The target was an NfeD-like C-terminal domain-containing protein from Sulfobacillus.

Target sequence: MSYRPSIDRLTGQSGTVIDTVPGERRGTGVVRVSGELWTAETDWPEALLPQTPVLVVGRSGLRLSVLPERGGSNEAN

Starting nanobody, numbered sequentially along the chain: QVQLQESGGGLVQPGGSLRLSCAASGSGSSLDIAGWYRQVPGKERELVATIGEDGNILFADSARGRFTISRGNAKNTVYLQMNNLKPEDTAVYYCWSNYGDGSDFITWGQGTQVTVSS

Predicted structure:
Amino acid sequence: MSYRPSIDRLTGQSGTVIDTVPGERRGTGVVRVSGELWTAETDWPEALLPQTPVLVVGRSGLRLSVLPERGGSNEAN
Amino acid sequence: QVQLQESGGGLVQPGGSLRLSCAASGSGSSLDIAGWYRQVPGKERELVATIGEDGNILFADSARGRFTISRGNAKNTVYLQMNNLKPEDTAVYYCWSNYGDGSDFITWGQGTQVTVSS
Repeated sequence: MSYRPSIDRLTGQSGTVIDTVPGERRGTGVVRVSGELWTAETDWPEALLPQTPVLVVGRSGLRLSVLPERGGSNEAN
Repeated sequence: QVQLQESGGGLVQPGGSLRLSCAASGSGSSLDIAGWYRQVPGKERELVATIGEDGNILFADSARGRFTISRGNAKNTVYLQMNNLKPEDTAVYYCWSNYGDGSDFITWGQGTQVTVSS
């Protein structure tokens, strides 16, 4: 009995930033999801730096929208 | 344009429970993927939980086992049931979603405060 439905969709999957994803949709970067590289953008206020864990929250053609599991890596206050 | 409205936040004692709601307005379409972030004052925002259009769920480690996420009947509402709340869960909780066919940008709610304190 399957615990979850087949996971053949990208939305809802985790990934990792490979090339910086500029914040506020100011440009695109690259993420790795399930071993494949994707162009990515984000609505997050800050840029997502390499190695940041992300969640895929949308897809438009060859472009993914992502959000970080945590907001930025360089601010604590 | 879709707007998201959170509700259900408030003050609760440790060990208590709260149910947060996120309702889409101004839209006739279902939310595709939705979820919750939280932000502790002075800290970075952190993912709490997501639910996909097929019901797939992802939890952050901090939420696993204590929180559940679900959709309402009309698929324009998402709920976050939070049980066994701890002071560390004190934060502003933000709902977010992409809507329609998943090709659009992300919409954020305005946030609802959850405070866990004796």

All structures and outcomes here were computed, and none was measured in an assay.

The first candidate, Ile33Leu + Ile106Tyr, was predicted to bind about as tightly as the starting design and was set aside. In CDR1, Leu33 kept Ile33's contact with the target's Val57 but traded Thr11 for Gly12 and Leu55. In CDR3, Tyr106 still hydrogen-bonded to the target's Asp43 but left Val57. The binder shifted, apparently exchanging contacts for no net gain.

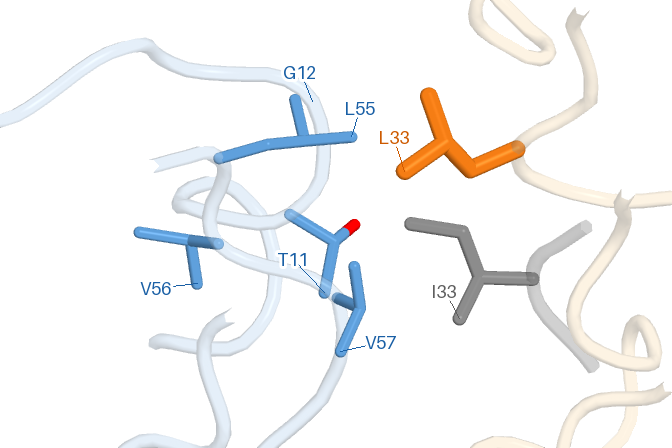
Ile33Leu near the target's Thr11, Gly12, Leu55 and Val57, with the old side chain gray, the new one orange and target residues blue. These views use one predicted model apiece and draw its polar contacts as dashes; the description keeps to bonds found in a majority of the models.

The computed effect of Ile33Leu + Asn56Lys on binding was neutral, so the starting design stayed. Leu33 again reached the target's Gly12 and Val57. In CDR2, Asn56 had only grazed the target's Arg9, and Lys56 found no steady partner. Salt bridges from the binder's Glu46 and Asp54 disappeared, suggesting that they contributed little.

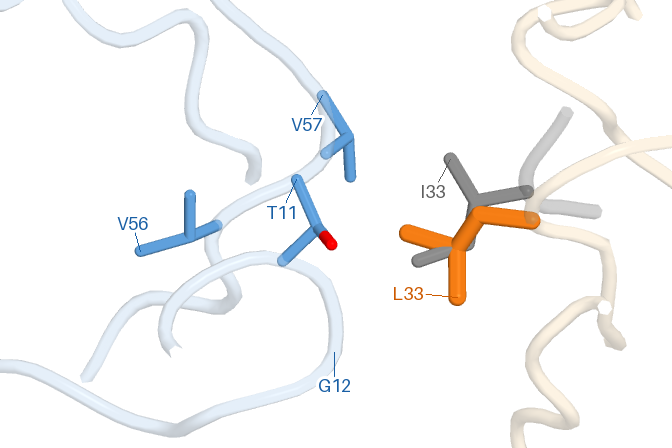
Ile33Leu beside the target's Thr11, Gly12 and Val57.

After Asp54Glu + Phe105Leu, the modelled interface was plausibly as stable as before, and neither mutation was kept. Asp54 had paired with the target's Arg9, and Phe105 in CDR3 had rested against its Arg25. The variant could not be placed reliably, so the tie had no structural explanation.

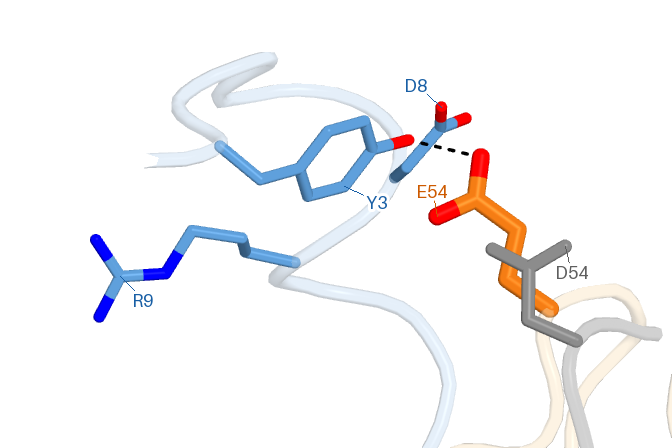
Asp54Glu with the target's Tyr3, Asp8 and Arg9.

With Thr50Leu + Ile57Thr + Phe105Tyr in place, predicted binding fell, and the candidate was dropped. Thr50 in CDR2 had lain against the target's Leu55, whereas the binder's Ile57 had no steady contact. A larger leucine at 50 may have fitted poorly, but the pose was uncertain and no mutation could be singled out.

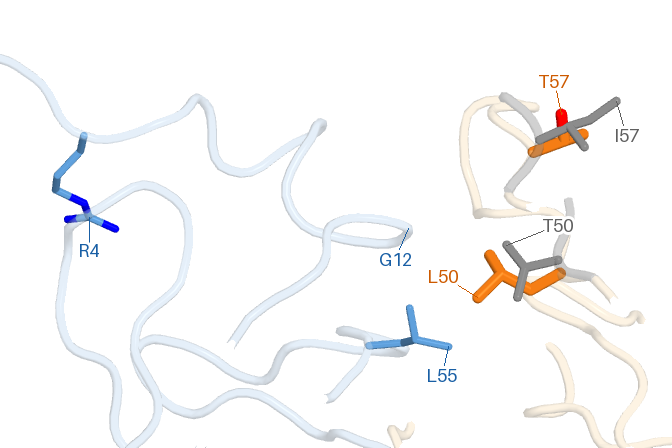
Thr50Leu and Ile57Thr near the target's Arg4, Gly12 and Leu55.

The Asp54Leu + Leu58Thr + Asn98Ser variant was expected to bind about as tightly as the starting design and was not kept. Leu54 could not form the salt bridge to the target's Arg9. In CDR3, Ser98 lost Asn98's hydrogen bond to the target's Val57 backbone. Perhaps in compensation, the binder shifted, and Thr58 settled on the target's Thr11 and Gly12, where Leu58 had made only glancing contact.

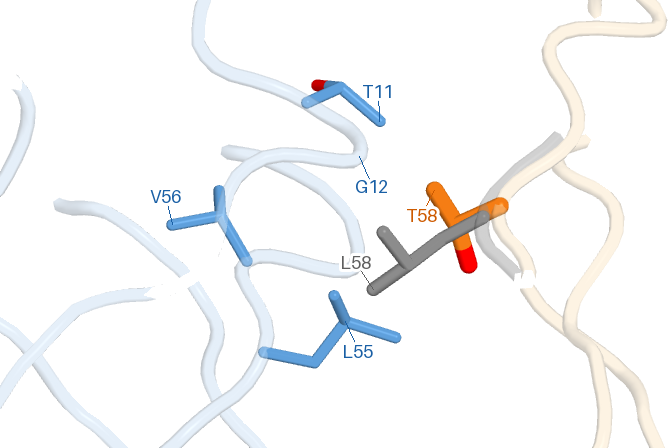
Leu58Thr near the target's Thr11, Gly12 and Leu55, with the old binder laid onto the new pose.

The predicted effect of Ile33Leu + Asp54Tyr was neutral, leaving the starting design in place. Leu33 added the target's Gly12 to the Thr11 and Val57 contacts, while Tyr54 had no lasting partner. Once more, the salt bridge to Arg9 seemed dispensable.

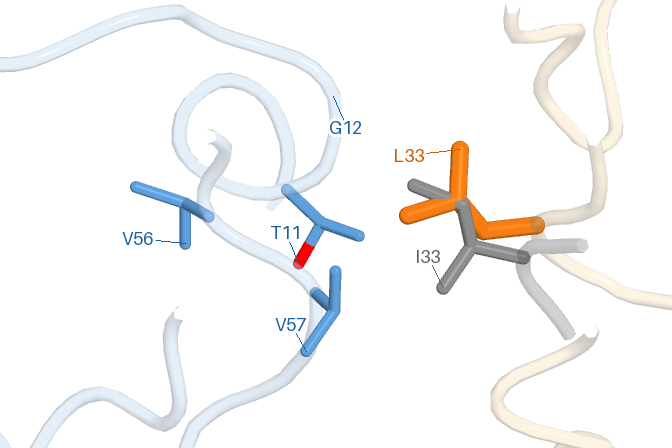
Ile33Leu with the target's Thr11, Gly12, Val56 and Val57.

After Thr50Asp + Asn56Met, the predicted interface was plausibly less stable, and the pair was discarded. No dependable pose emerged. Burying a carboxylate against the target's hydrophobic Leu55 would be costly, which made Asp50 a likelier cause than a change at the peripheral position 56.

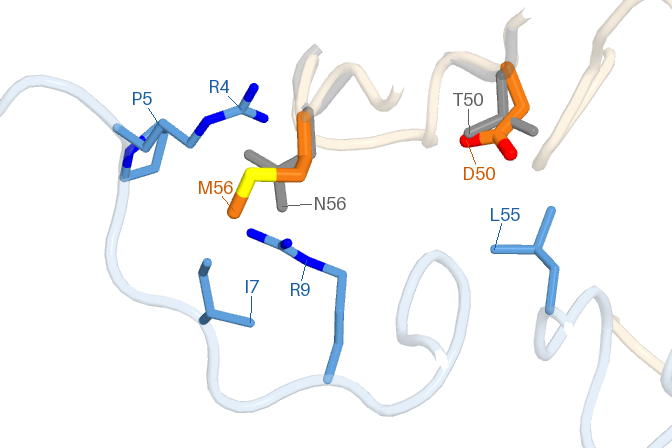
Asn56Met and Thr50Asp near the target's Arg9 and Leu55, with the variant laid onto the earlier pose.

With Gly55Asp + Asp104His + Ile106Pro in place, predicted binding rose, and this became the best design so far. In CDR3, Asp104 had only brushed the target's Arg25, whereas His104 hydrogen-bonded to its Glu41 and lay against Gly58, Arg59, Ser60 and Ser65. Pro106, which lacks a backbone NH, gave up Ile106's hydrogen bond to the target's Asp43 but met Val57 and Leu67. The binder's Phe105 gained the target's Glu41, Thr42 and Asp43, while Asp55 in CDR2 made no steady contact. Removing a negative charge near an acidic patch and stiffening the loop may both have helped.

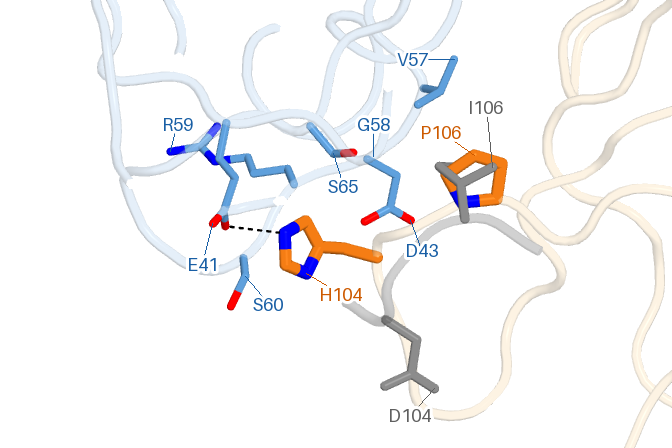
Asp104His and Ile106Pro with the target's Glu41, Asp43, Val57 to Ser60 and Ser65.

The Asn98Met + His104Ala + Phe105Leu variant was predicted to bind less tightly than the best design so far and was rejected. It removed the amide that bonded to the target's Val57 backbone, along with two rings that covered much of the CDR3 site. Lost surface contact was a reasonable inference, although the variant had no trustworthy pose.

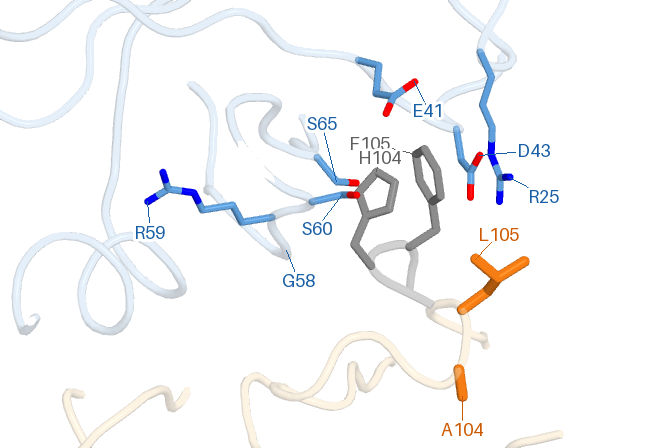
Phe105Leu and His104Ala near the target's Arg25, Glu41, Asp43 and Ser65, with the variant laid onto the earlier pose.

The computed effect of Asn56Ser + Phe105Leu + Pro106Trp, judged against the best design so far, was neutral, and it was not adopted. The binder moved, Ser56 remained marginal, and Leu105 held none of the phenylalanine's contacts. Trp106 left the target's Val57 and Leu67 to lie on Pro45 and hydrogen-bond to Glu24. This different arrangement may have offset the losses.

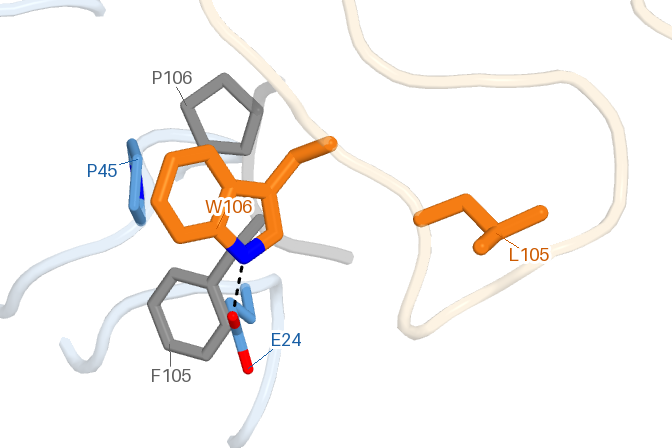
Pro106Trp and Phe105Leu with the target's Glu24 and Pro45, the old binder laid onto the new pose.

After Asn98Val + His104Pro, the modelled interface was plausibly far more stable, and both mutations were carried forward. Val98 replaced a hydrogen bond with hydrophobic packing on the target's Val57, which the binder's Ile33 also regained as Pro106 released it. Pro104 lost the bond to the target's Glu41 but stayed on Gly58, Arg59 and Ser60, and its backbone hydrogen-bonded to Ser65. Valine suited a nonpolar neighbor, and a second proline may have held CDR3 in its bound shape, though their shares could not be separated.

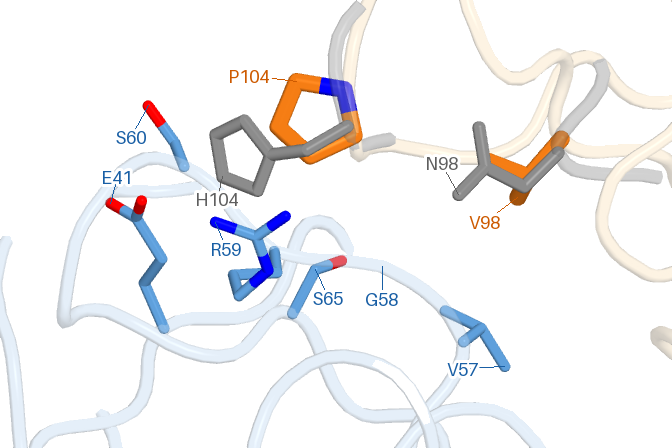
His104Pro and Asn98Val with the target's Glu41, Val57 to Ser60 and Ser65.

With Thr50Tyr + Leu58Gly + Phe105Leu in place, predicted binding fell steeply, and the best design so far stood. The pose was unresolved. Tyrosine may have crowded the target's Leu55, glycine removed a side chain from the rim of the site, and leucine offered less surface to the target's Arg25 and Glu41 to Asp43.

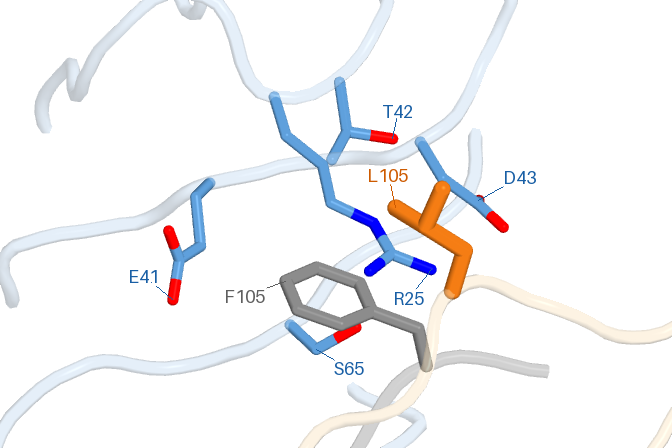
Phe105Leu near the target's Arg25, Glu41 to Asp43 and Ser65, with the variant laid onto the earlier pose.

The Pro104Arg + Pro106Tyr variant was expected to bind far less tightly than the best design so far and was discarded. In a shifted pose, Arg104 left the target's Gly58 to Ser60 and Ser65, forming a salt bridge with Asp43 but approaching the like-charged Arg25. Tyr106 exchanged the target's Asp43 and Leu67 for Pro45. The new ion pair apparently could not replace the fit of the two prolines.

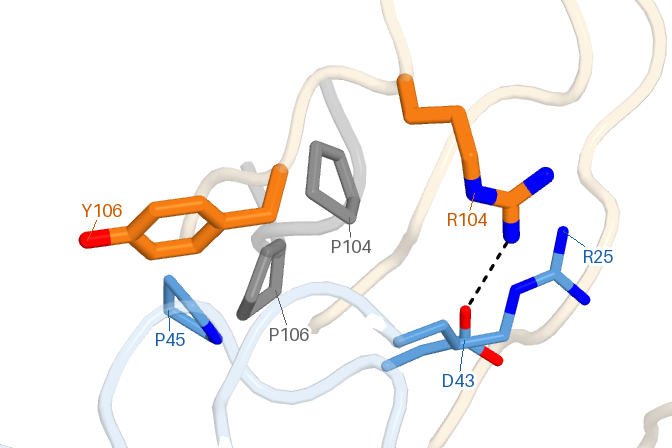
Pro104Arg and Pro106Tyr near the target's Arg25, Asp43 and Pro45, with the old binder laid onto the new pose.

The predicted effect of Trp96Lys + Phe105Leu was a large reduction in binding, and neither was kept. Trp96 in CDR3 had covered the target's Leu55, Val57 and Leu67, a nonpolar patch poorly suited to a charged lysine. Since Phe105Leu had also appeared in neutral candidates, Lys96 was the stronger suspect, but no reliable pose supported this.

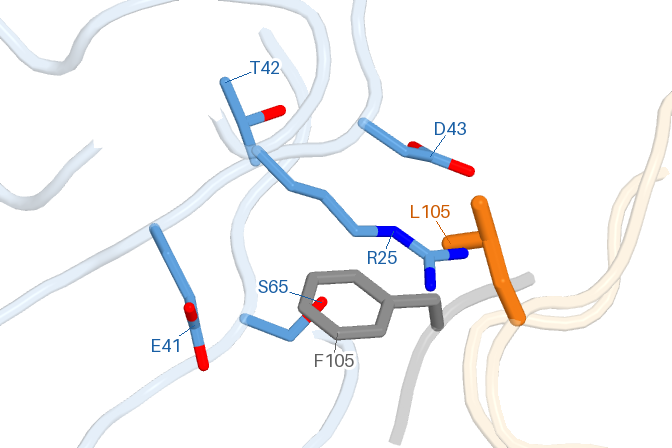
Phe105Leu beside the target's Arg25, Glu41 to Asp43 and Ser65, with the variant laid onto the earlier pose.

After Ile33Arg + Pro104Val + Phe105Ser, the computed interface was plausibly far less stable, and the candidate was dropped. It put a charge where Ile33 had met the target's Thr11 and Val57, freed the CDR3 backbone and removed an aromatic ring. Any of these could have mattered, and the new contacts could not be determined.

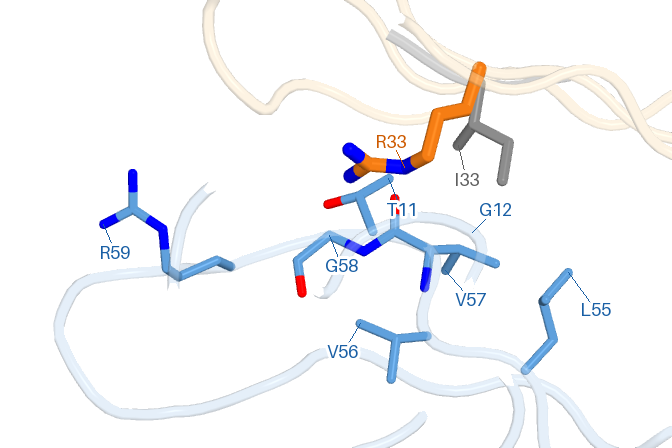
Ile33Arg near the target's Thr11, Gly12 and Leu55 to Arg59, with the variant laid onto the earlier pose.

With Gly52Thr + Ile57Thr in place, predicted binding rose, and both CDR2 mutations were kept. Neither original residue had a steady contact. Thr52 lightly touched the target's Thr11 and Gly12, Thr57 still had no partner, and the framework's Leu47 gained packing on the target's Leu55. These small changes did not fully explain the gain, which may have come from the shape of the loop.

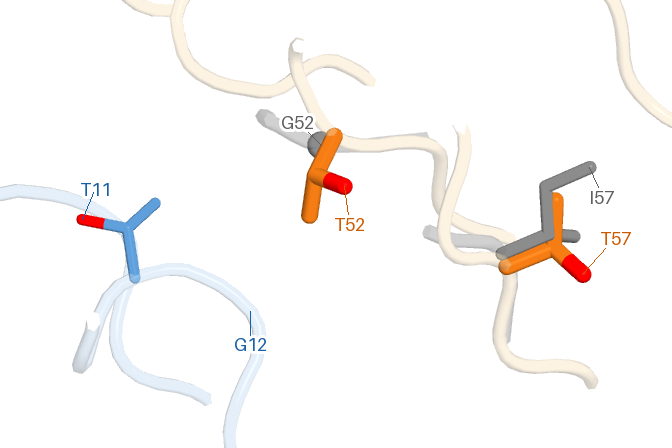
Gly52Thr and Ile57Thr near the target's Thr11 and Gly12.

This was the best design overall, with a confidently modelled interface and far better predicted binding than the start. It carried Gly52Thr + Gly55Asp + Ile57Thr + Asn98Val + Asp104Pro + Ile106Pro.

Final sequence: QVQLQESGGGLVQPGGSLRLSCAASGSGSSLDIAGWYRQVPGKERELVATITEDDNTLFADSARGRFTISRGNAKNTVYLQMNNLKPEDTAVYYCWSVYGDGSPFPTWGQGTQVTVSS

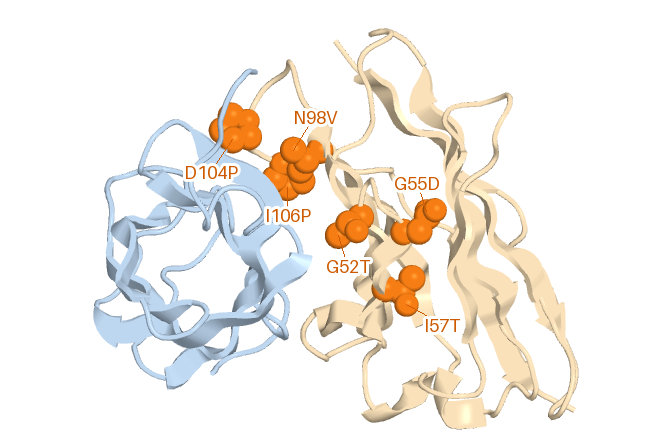
The final complex, with the target pale blue, the binder pale orange and side chains that differ from the start as orange spheres.

The predictions favored a binder that covered the target's Leu55, Val57 and Leu67 with nonpolar side chains: aromatic Trp96, branched Ile33 and Val98, and Leu47, with a small, uncharged Thr50 alongside. In CDR3 they favored rigid prolines at 104 and 106, flanking a Phe105 that spanned the target's Arg25, Glu41 to Asp43 and Ser65. The framework completed the site, with Tyr37 and Trp108 on the target's Trp44 and Leu67, and the backbones of Arg45 and Leu47 bonded to its Gly71 and Glu69.

The predictions disfavored candidates with a charge at binder positions 33, 50 or 96, more bulk at 50, or a replacement for Pro104, although each of these changes came with others. Exposed salt bridges, such as that from the binder's Asp54 to the target's Arg9, appeared to matter less than close nonpolar packing and a well-seated CDR3.